# Designing a minibinder against a Halomonas protein

The target is a carboxypeptidase regulatory-like domain-containing protein from Halomonas, or possibly one domain of it. Its site combines helices, strands and loops, and faces a three-helix binder of 74 residues.

Target sequence: MNRSNFVISLSLALMLGLGGVSHSLAMATPELSHNGVSNLRLVPTSYVDRYTLNVDSPTNIKITSASWGSIGVNMIIKARLLDHDDNVVSSARQHGGDFVITETLEPGRYVLEVEGQELSDRVQTNNRYSVRTITF

Starting binder: SLDQEIAVFLVAMTELRDSGELTPAQVRHIRRALRRLKQILEAYEDGRISEAEAARRFRRLRRRTIRELRRLGQ

In silico complex, binder last:
Amino acid sequence: MNRSNFVISLSLALMLGLGGVSHSLAMATPELSHNGVSNLRLVPTSYVDRYTLNVDSPTNIKITSASWGSIGVNMIIKARLLDHDDNVVSSARQHGGDFVITETLEPGRYVLEVEGQELSDRVQTNNRYSVRTITF
Amino acid sequence: SLDQEIAVFLVAMTELRDSGELTPAQVRHIRRALRRLKQILEAYEDGRISEAEAARRFRRLRRRTIRELRRLGQ
């Protein structure tokens, strides 16, 4: 099997597939879809980005970031998932500079909190990230 | 929207890089593509190019990136 062609084909399917992101005005907390890609946002370094996630039935979900960190910007994107009582349900694992959360969630309202951490004294410029959600 | 198209491309390139299935040449090409994407967005945000021009440059970049990744994987 040619693994590179297979993986590239799956990435093309992603690019043609889901953009199921709930848009919100700049003053409202955006809602994550259960299978989608969020709009681009600046990586927060002195504040926390928040996303809501509403779960209607028991759901296995993976939540990851994607950022420009691999092109020489040394930054870690961190996250945690909170339930409606502000209990931490998941403190994300790191994969490179991106976060990964994998959880089985009971029905309820959750908040994803995202924050960036600069790894050095290098000048921070215009870093963007997106959040990818997948249910399985 | 253009922002959504760019977000999806960023996610796809990140997932490809992290798959463990790409050659070093393909990974280097992804790095170059993401650097060029950042430059397009900076030009747009600085007002140096219009949204329409940014979209044209992004879609050309996306097309060329996918083609080259396929070529490098043959």
């Amino acid at each position: 099997m040619n693994r590179s062609n297979f993986v590239i084909s799956l990435s093309l399917a992603l690019m043609l597939g889901l953009g199921g992101v709930s848009h919100s005005l700049a003053m409202a907390t955006p809602e994550l879809s259960h299978n989608g890609v969020s709009n681009l946002r600046l990586v927060p370094t002195s504040y926390v980005d928040r996303y809501t996630l509403n779960v209607d039935s028991p759901t296995n979900i993976k939540i990851t970031s994607a950022s420009w960190g691999s092109i020489g910007v040394n930054m870690i994107i961190k996250a945690r998932l909170l339930d409606h009582d502000d209990n931490v349900v998941s403190s994300a694992r790191q994969h490179g500079g991106d976060f990964v959360i994998t959880e089985t969630l009971e029905p309820g309202r959750y908040v994803l909190e995202v924050e960036g951490q600069e790894l050095s004294d290098r000048v921070q410029t215009n870093n963007r990230y997106s959040v990818r959600t997948i249910t399985f | 929207s253009l922002d959504q198209e760019i977000a999806v491309f960023l996610v796809a390139m990140t997932e490809l890089r992290d798959s463990g299935e790409l050659t070093p040449a393909q990974v280097r090409h992804i790095r170059r593509a993401l650097r060029r994407l950042k430059q397009i967005l900076e030009a747009y945000e600085d007002g140096r190019i219009s949204e329409a021009e940014a979209a044209r440059r992004f879609r050309r970049l996306r097309r060329r990136t996918i083609r080259e990744l396929r070529r490098l994987g043959q």

Every structure and binding effect here is computed rather than measured. Each variant mutates the parent sequence, the best binder so far, and is compared with it.

## Variant 1

With p.Glu21Arg, p.Leu22Ser, p.Glu42Gln and p.Glu45Gln, predicted binding is much weaker. In binder helix 2, Gln42 adds a hydrogen bond to target Asn126, but Gln45 trades a salt bridge with target Arg128 for a hydrogen bond. Loop residues 21 and 22 make no lasting contact. The lost charge pairing may contribute.

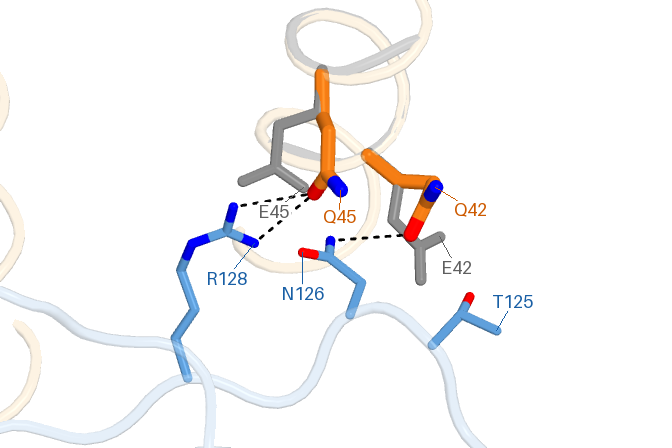
The p.Glu42Gln and p.Glu45Gln sites, with the parent overlaid on the new pose, show old side chains in gray, new in orange, and target Asn126 and Arg128 in blue. In every panel, a dashed line is a polar contact in that particular model; only those that persist from model to model count as bonds in the text.

## Variant 2

Predicted affinity rises with p.Thr14Val and p.Ile66Met. In helix 1, valine rests against target Ala66, as threonine does. In helix 3, where isoleucine only grazes target Met15, the flexible methionine reaches both Leu12 and Met15, plausibly improving hydrophobic packing. This becomes the parent sequence.

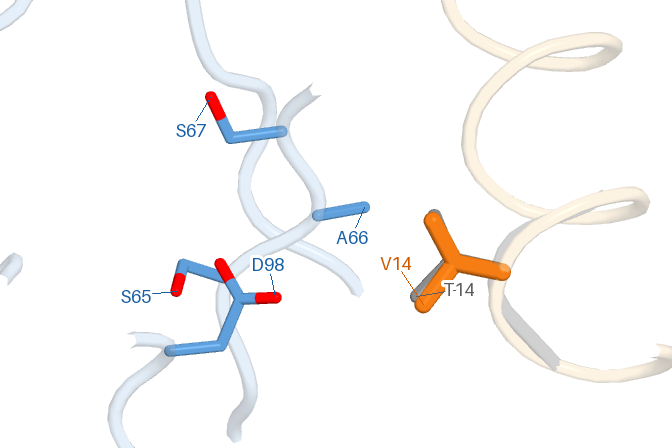
The p.Thr14Val site is shown with target Ser65, Ala66 and Ser67.

## Variant 3

The pair p.Asp3Gln and p.Asp18Tyr strengthens predicted binding. Binder position 3 stays peripheral. Asp18 only brushes target His95, whereas Tyr18 lies against His95, Gly96 and Asp98, hydrogen-bonding to the His95 backbone and to Asp98. A ring with a hydroxyl probably suits this acidic patch better than another negative charge. Both mutations are carried forward.

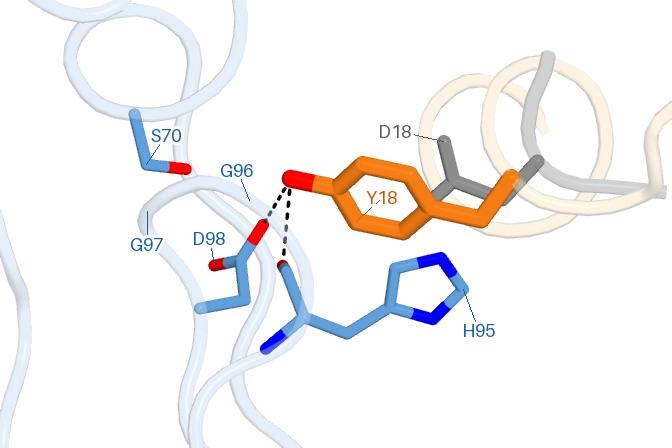
The p.Asp18Tyr site is shown with target His95, Gly96 and Asp98.

## Variant 4

Combining p.Gln3Val and p.Leu10Tyr makes predicted affinity fall sharply, and no reliable complex emerges. The parent's Gln3 hardly meets the target, but its Leu10 fits against target Ala66, Ser67 and Trp68. A larger, more polar tyrosine may not fit there.

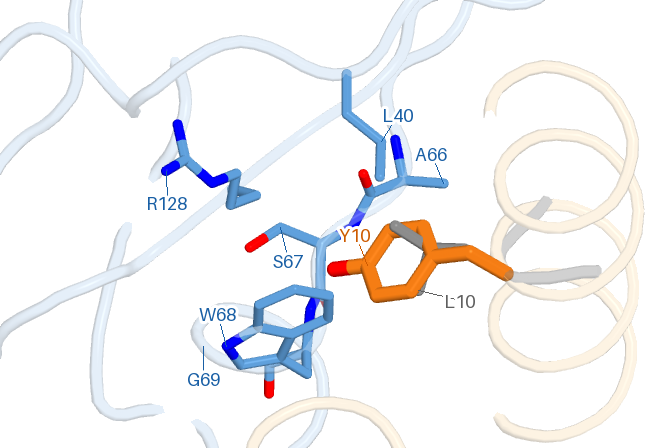
The p.Leu10Tyr mutation is placed on the parent's pose near target Ala66, Ser67 and Trp68.

## Variant 5

For p.Val8Leu, p.Glu21Asp, p.Lys38Leu and p.Glu45Tyr, predicted binding is far weaker, and the binder's placement is uncertain. The parent's Val8 nestles against target Met15, Leu18 and Val37, Lys38 meets Trp68, and Glu21 and Glu45 pair with Arg3 and Arg128. Crowding at position 8 or lost charge pairing could be responsible.

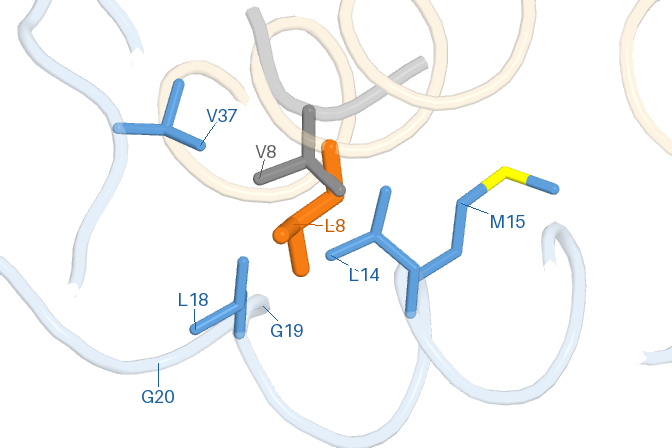
The p.Val8Leu mutation is placed on the parent's pose near target Met15, Leu18 and Val37.

## Variant 6

Predicted affinity is essentially unchanged by p.Lys38Leu and p.Met66Ile. Leu38 preserves lysine's packing against target Trp68 and also reaches Asn126, while Ile66 keeps target Leu12 and Met15. Nonpolar carbon seems sufficient at both positions in this background. The parent sequence stays.

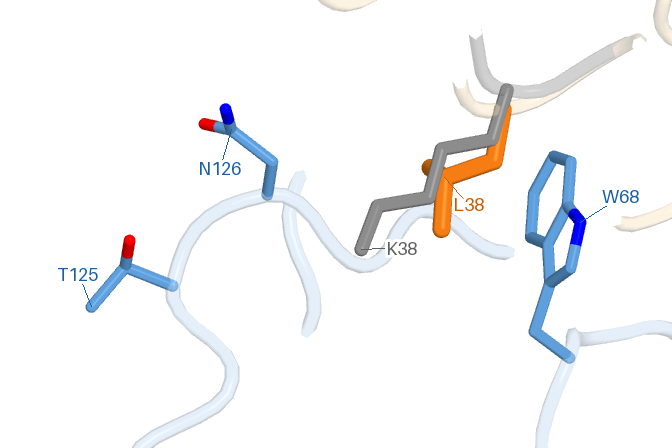
The p.Lys38Leu site is shown with target Trp68, Thr125 and Asn126.

## Variant 7

Introducing p.Ala7Glu and p.Tyr18Arg greatly weakens predicted binding, leaving no dependable pose. Glutamate puts bulk and charge where the binder's small Ala7 meets target Leu40. Arginine could in principle pair with target Asp98, but gives up the ring lying against His95 and Gly96. Either mutation could be the cause.

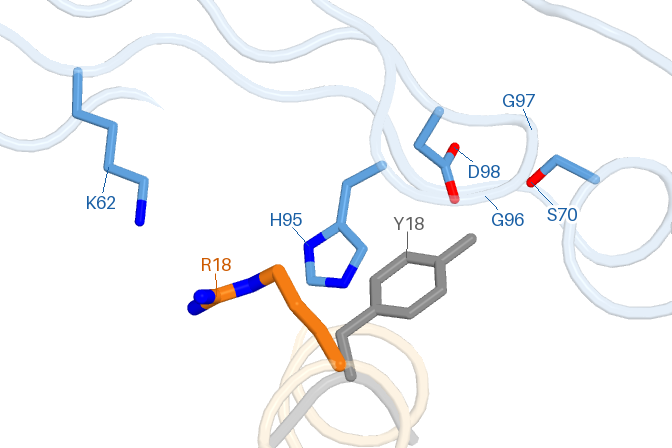
The p.Tyr18Arg mutation is placed on the parent's pose near target His95, Gly96 and Asp98.

## Variant 8

With p.Val14Thr, p.Leu41Phe, p.Glu42Asp and p.Met66Ile, predicted affinity rises. In helix 2, Leu41 contacts only target Trp68, whereas Phe41 spans Leu40, Trp68 and Arg128. The broader aromatic surface is the likeliest explanation, since Asp42 loosens contact with target Asn126, Thr14 keeps Ala66 but loses Ile71, and Ile66 packs as methionine does. All four enter the parent sequence, undoing both mutations of variant 2.

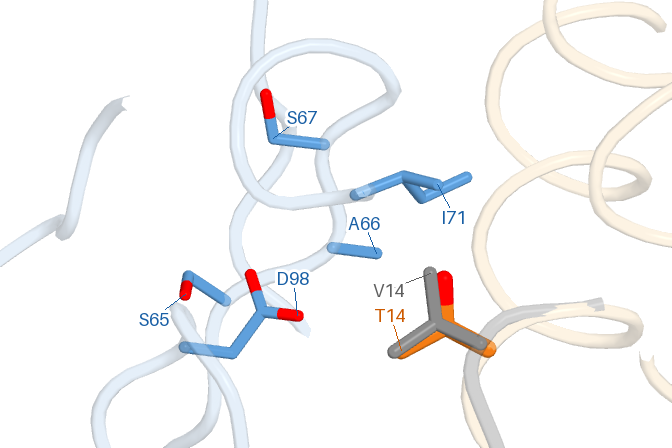
The p.Val14Thr site is shown with target Ala66 and Ile71.

## Variant 9

Predicted binding is weaker with p.Glu21His and p.Gln74Met. Loop position 21 moves from target Val7 to Ser4, and the terminal methionine finds target Ile8, where glutamine only skims Asn2 and Asn5. That gain may not offset binder Leu16 losing target Val7 and binder Gln26 losing its hydrogen bond to Ser4.

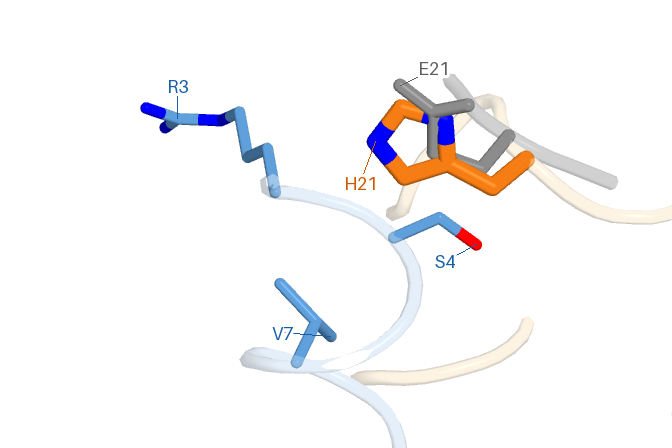
The p.Glu21His site is shown with target Arg3, Ser4 and Val7.

## Variant 10

A steep fall in predicted affinity follows p.Ala7Gln and p.Gln74Ile. Gln7 retains target Leu40, reaches Asn39 and hydrogen-bonds to the Ser38 backbone, while position 74 remains marginal. However, binder Ile6 loses target Leu40, and Val8 loses Leu18 and Val37. The longer side chain may disturb the seating of helix 1.

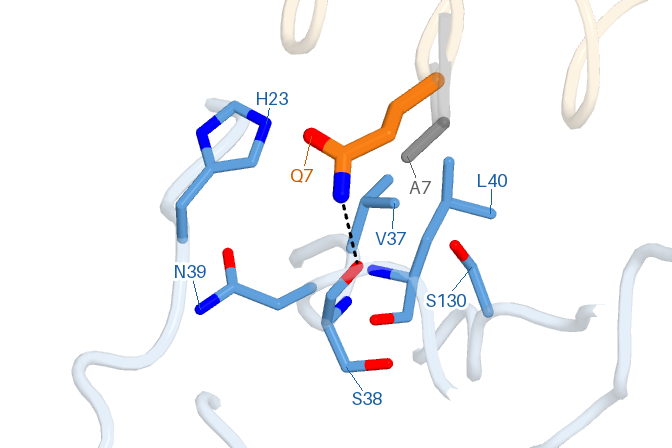
The p.Ala7Gln site is shown with target Ser38, Asn39 and Leu40.

## Variant 11

Together, p.Glu15Ser and p.Glu21Asp leave predicted binding much weaker. Ser15 in helix 1 offers target Arg132 a hydrogen bond in place of a salt bridge. Asp21 keeps target Val7 and gains a salt bridge to Arg3, so the pairing with Arg132 appears the more valuable.

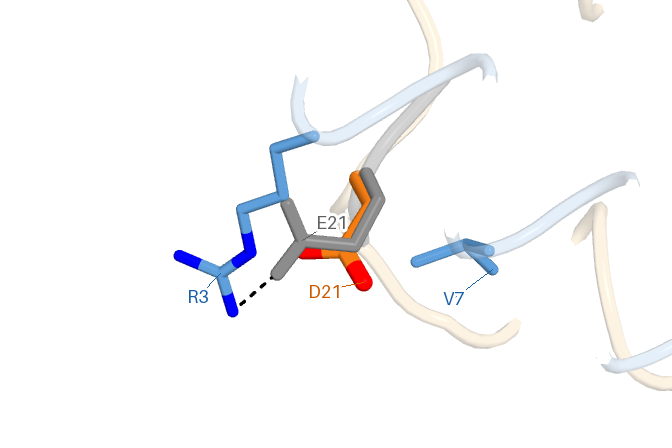
The p.Glu21Asp site is shown with target Arg3 and Val7.

## Variant 12

Predicted affinity falls with p.Val11Phe and p.Arg62Val. Phe11 keeps valine's target partners, Val37, Ala66 and Arg132, and spreads further over the strands, while position 62 loses its faint touch on target Met15. Binder Ala7 leaves target Leu40, and Arg31 and Leu34 leave Ile71, suggesting that the ring gains contacts at others' expense.

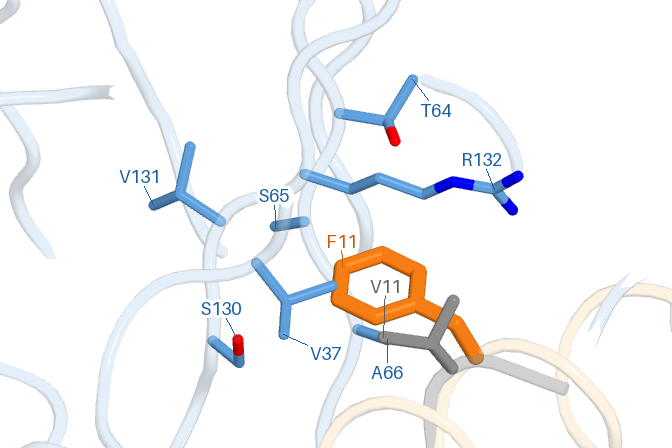
The p.Val11Phe site is shown with target Val37, Ala66 and Arg132.

## Variant 13

The set p.Ile6Glu, p.Thr14Asn, p.Lys38Trp and p.Asp42Asn sharply lowers predicted affinity. Glu6 largely abandons isoleucine's hydrophobic contact with target Leu40. Trp38 keeps target Trp68 but lacks the hydrogen bond that lysine now makes to the Thr125 backbone. Asn14 bonds to the target's Ser67 backbone, and position 42 stays marginal. Binder Tyr18 also loses its bond to target His95, so several losses may combine.

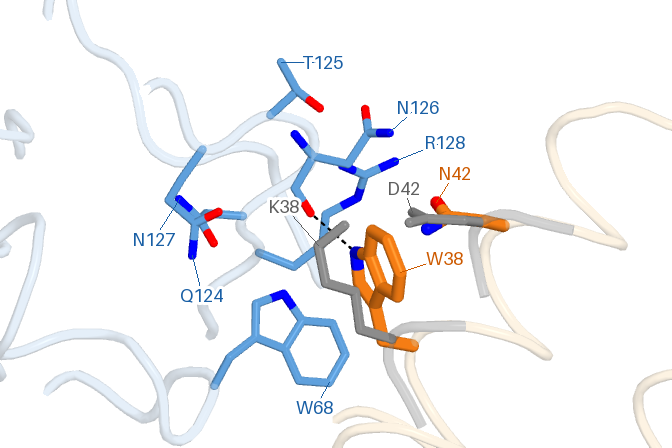
The p.Lys38Trp and p.Asp42Asn sites are shown with target Trp68, Thr125 and Asn126.

## Variant 14

With p.Lys38Leu and p.Phe41Tyr, predicted binding is far weaker. Tyr41 keeps phenylalanine's partners, and Leu38 touches target Trp68 and Asn126 but cannot bond to Thr125. Since Leu38 is tolerated in variant 6, the added hydroxyl may fit poorly, or lysine may matter more in this parent. The contacts do not settle which.

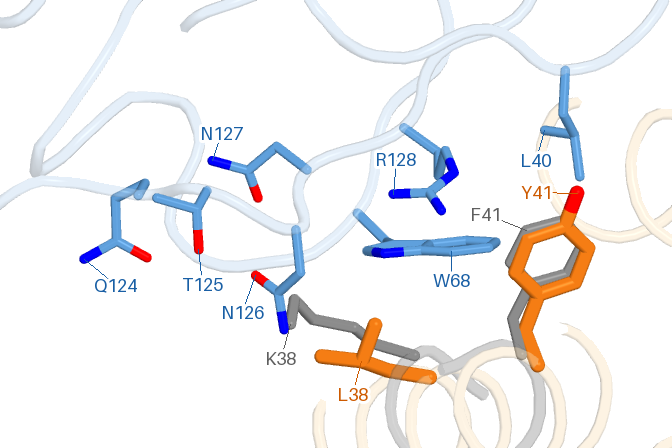
The p.Lys38Leu and p.Phe41Tyr sites are shown with target Leu40, Trp68, Thr125 and Arg128.

## Variant 15

Predicted affinity drops steeply with p.Gln4Arg, p.Tyr18Asp, p.Glu21Pro and p.Leu37Gly, and the binder shifts. Arg4 exchanges packing on target Val21 for a bond to the Val37 backbone. Asp18 holds target His95 but loses Gly96 and Asp98, Pro21 leaves Val7, and Gly37 nearly loses Trp68. Glycine may also destabilize helix 2.

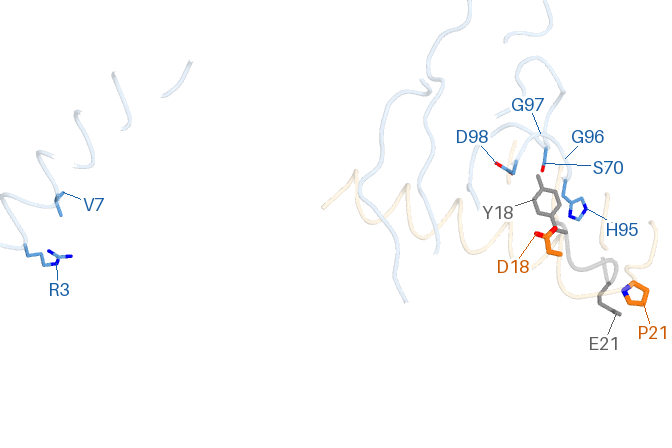
The p.Tyr18Asp and p.Glu21Pro sites are shown with target Val7, His95 and Asp98.

## Variant 16

The mutations p.Ile66Met and p.Gly73Pro leave predicted binding about level. Methionine covers target Leu12 and Met15 just as isoleucine does. Pro73 loses glycine's backbone hydrogen bond to target Asn2, perhaps offset by binder Gln74 bonding to Asn5. The parent sequence is retained.

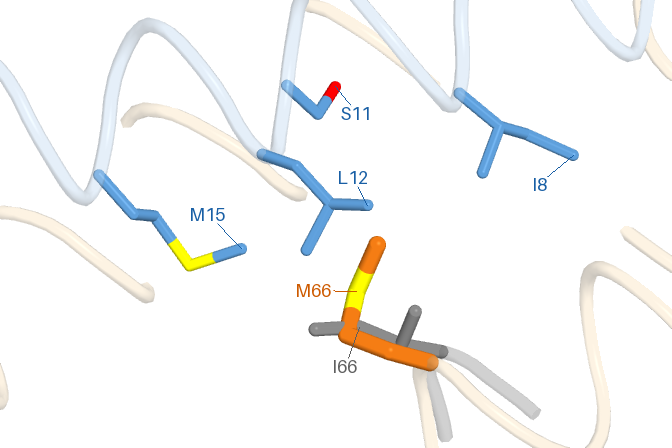
The p.Ile66Met site is shown with target Leu12 and Met15.

## Variant 17

Predicted binding is much weaker with p.Ala7Pro, p.Glu15Lys, p.Glu21Ser and p.Arg70Met. Pro7 still meets target Leu40 but may distort helix 1. Lys15 loses the salt bridge and brings a like charge toward target Arg132. Ser21 leaves target Val7, and position 70 moves from Ile8 to Asn5. Proline and charge reversal are both plausible causes.

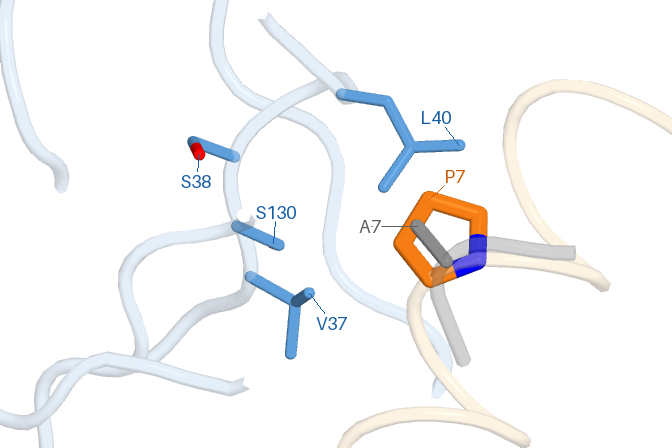
The p.Ala7Pro site is shown with target Val37, Ser38 and Leu40.

## What the predictions favor

The best design is variant 8, with a confidently modelled interface and far stronger predicted binding than the start. Its net mutations are p.Asp3Gln, p.Asp18Tyr, p.Leu41Phe and p.Glu42Asp.

Final binder: SLQQEIAVFLVAMTELRYSGELTPAQVRHIRRALRRLKQIFDAYEDGRISEAEAARRFRRLRRRTIRELRRLGQ

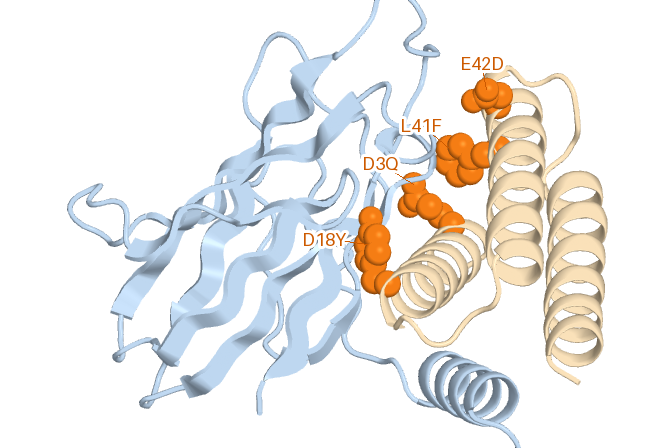
The final complex shows the target in pale blue, the binder in pale orange, and side chains differing from the start as orange spheres.

Because mutations always come in groups, individual preferences are inferred. In helix 1, the predictions favor compact nonpolar residues: Ile6 and Ala7 against target Leu40, Val8 against Met15, Leu18 and Val37, Leu10 against Trp68, and Val11 against the strands. They favor two aromatics, binder Tyr18 at target His95 and Asp98, and binder Phe41 across target Leu40, Trp68 and Arg128, with Leu37 and Lys38 also covering Trp68. Binder Glu15 and Glu45 complement target Arg132 and Arg128, and position 66 accepts isoleucine or methionine.

The predictions argue against enlarging binder positions 7, 8, 10 and 11, removing the charge at 15 or 45, or replacing Tyr18 with a charged residue. Every variant altering binder Glu21 also has weaker predicted binding, so that residue is best kept.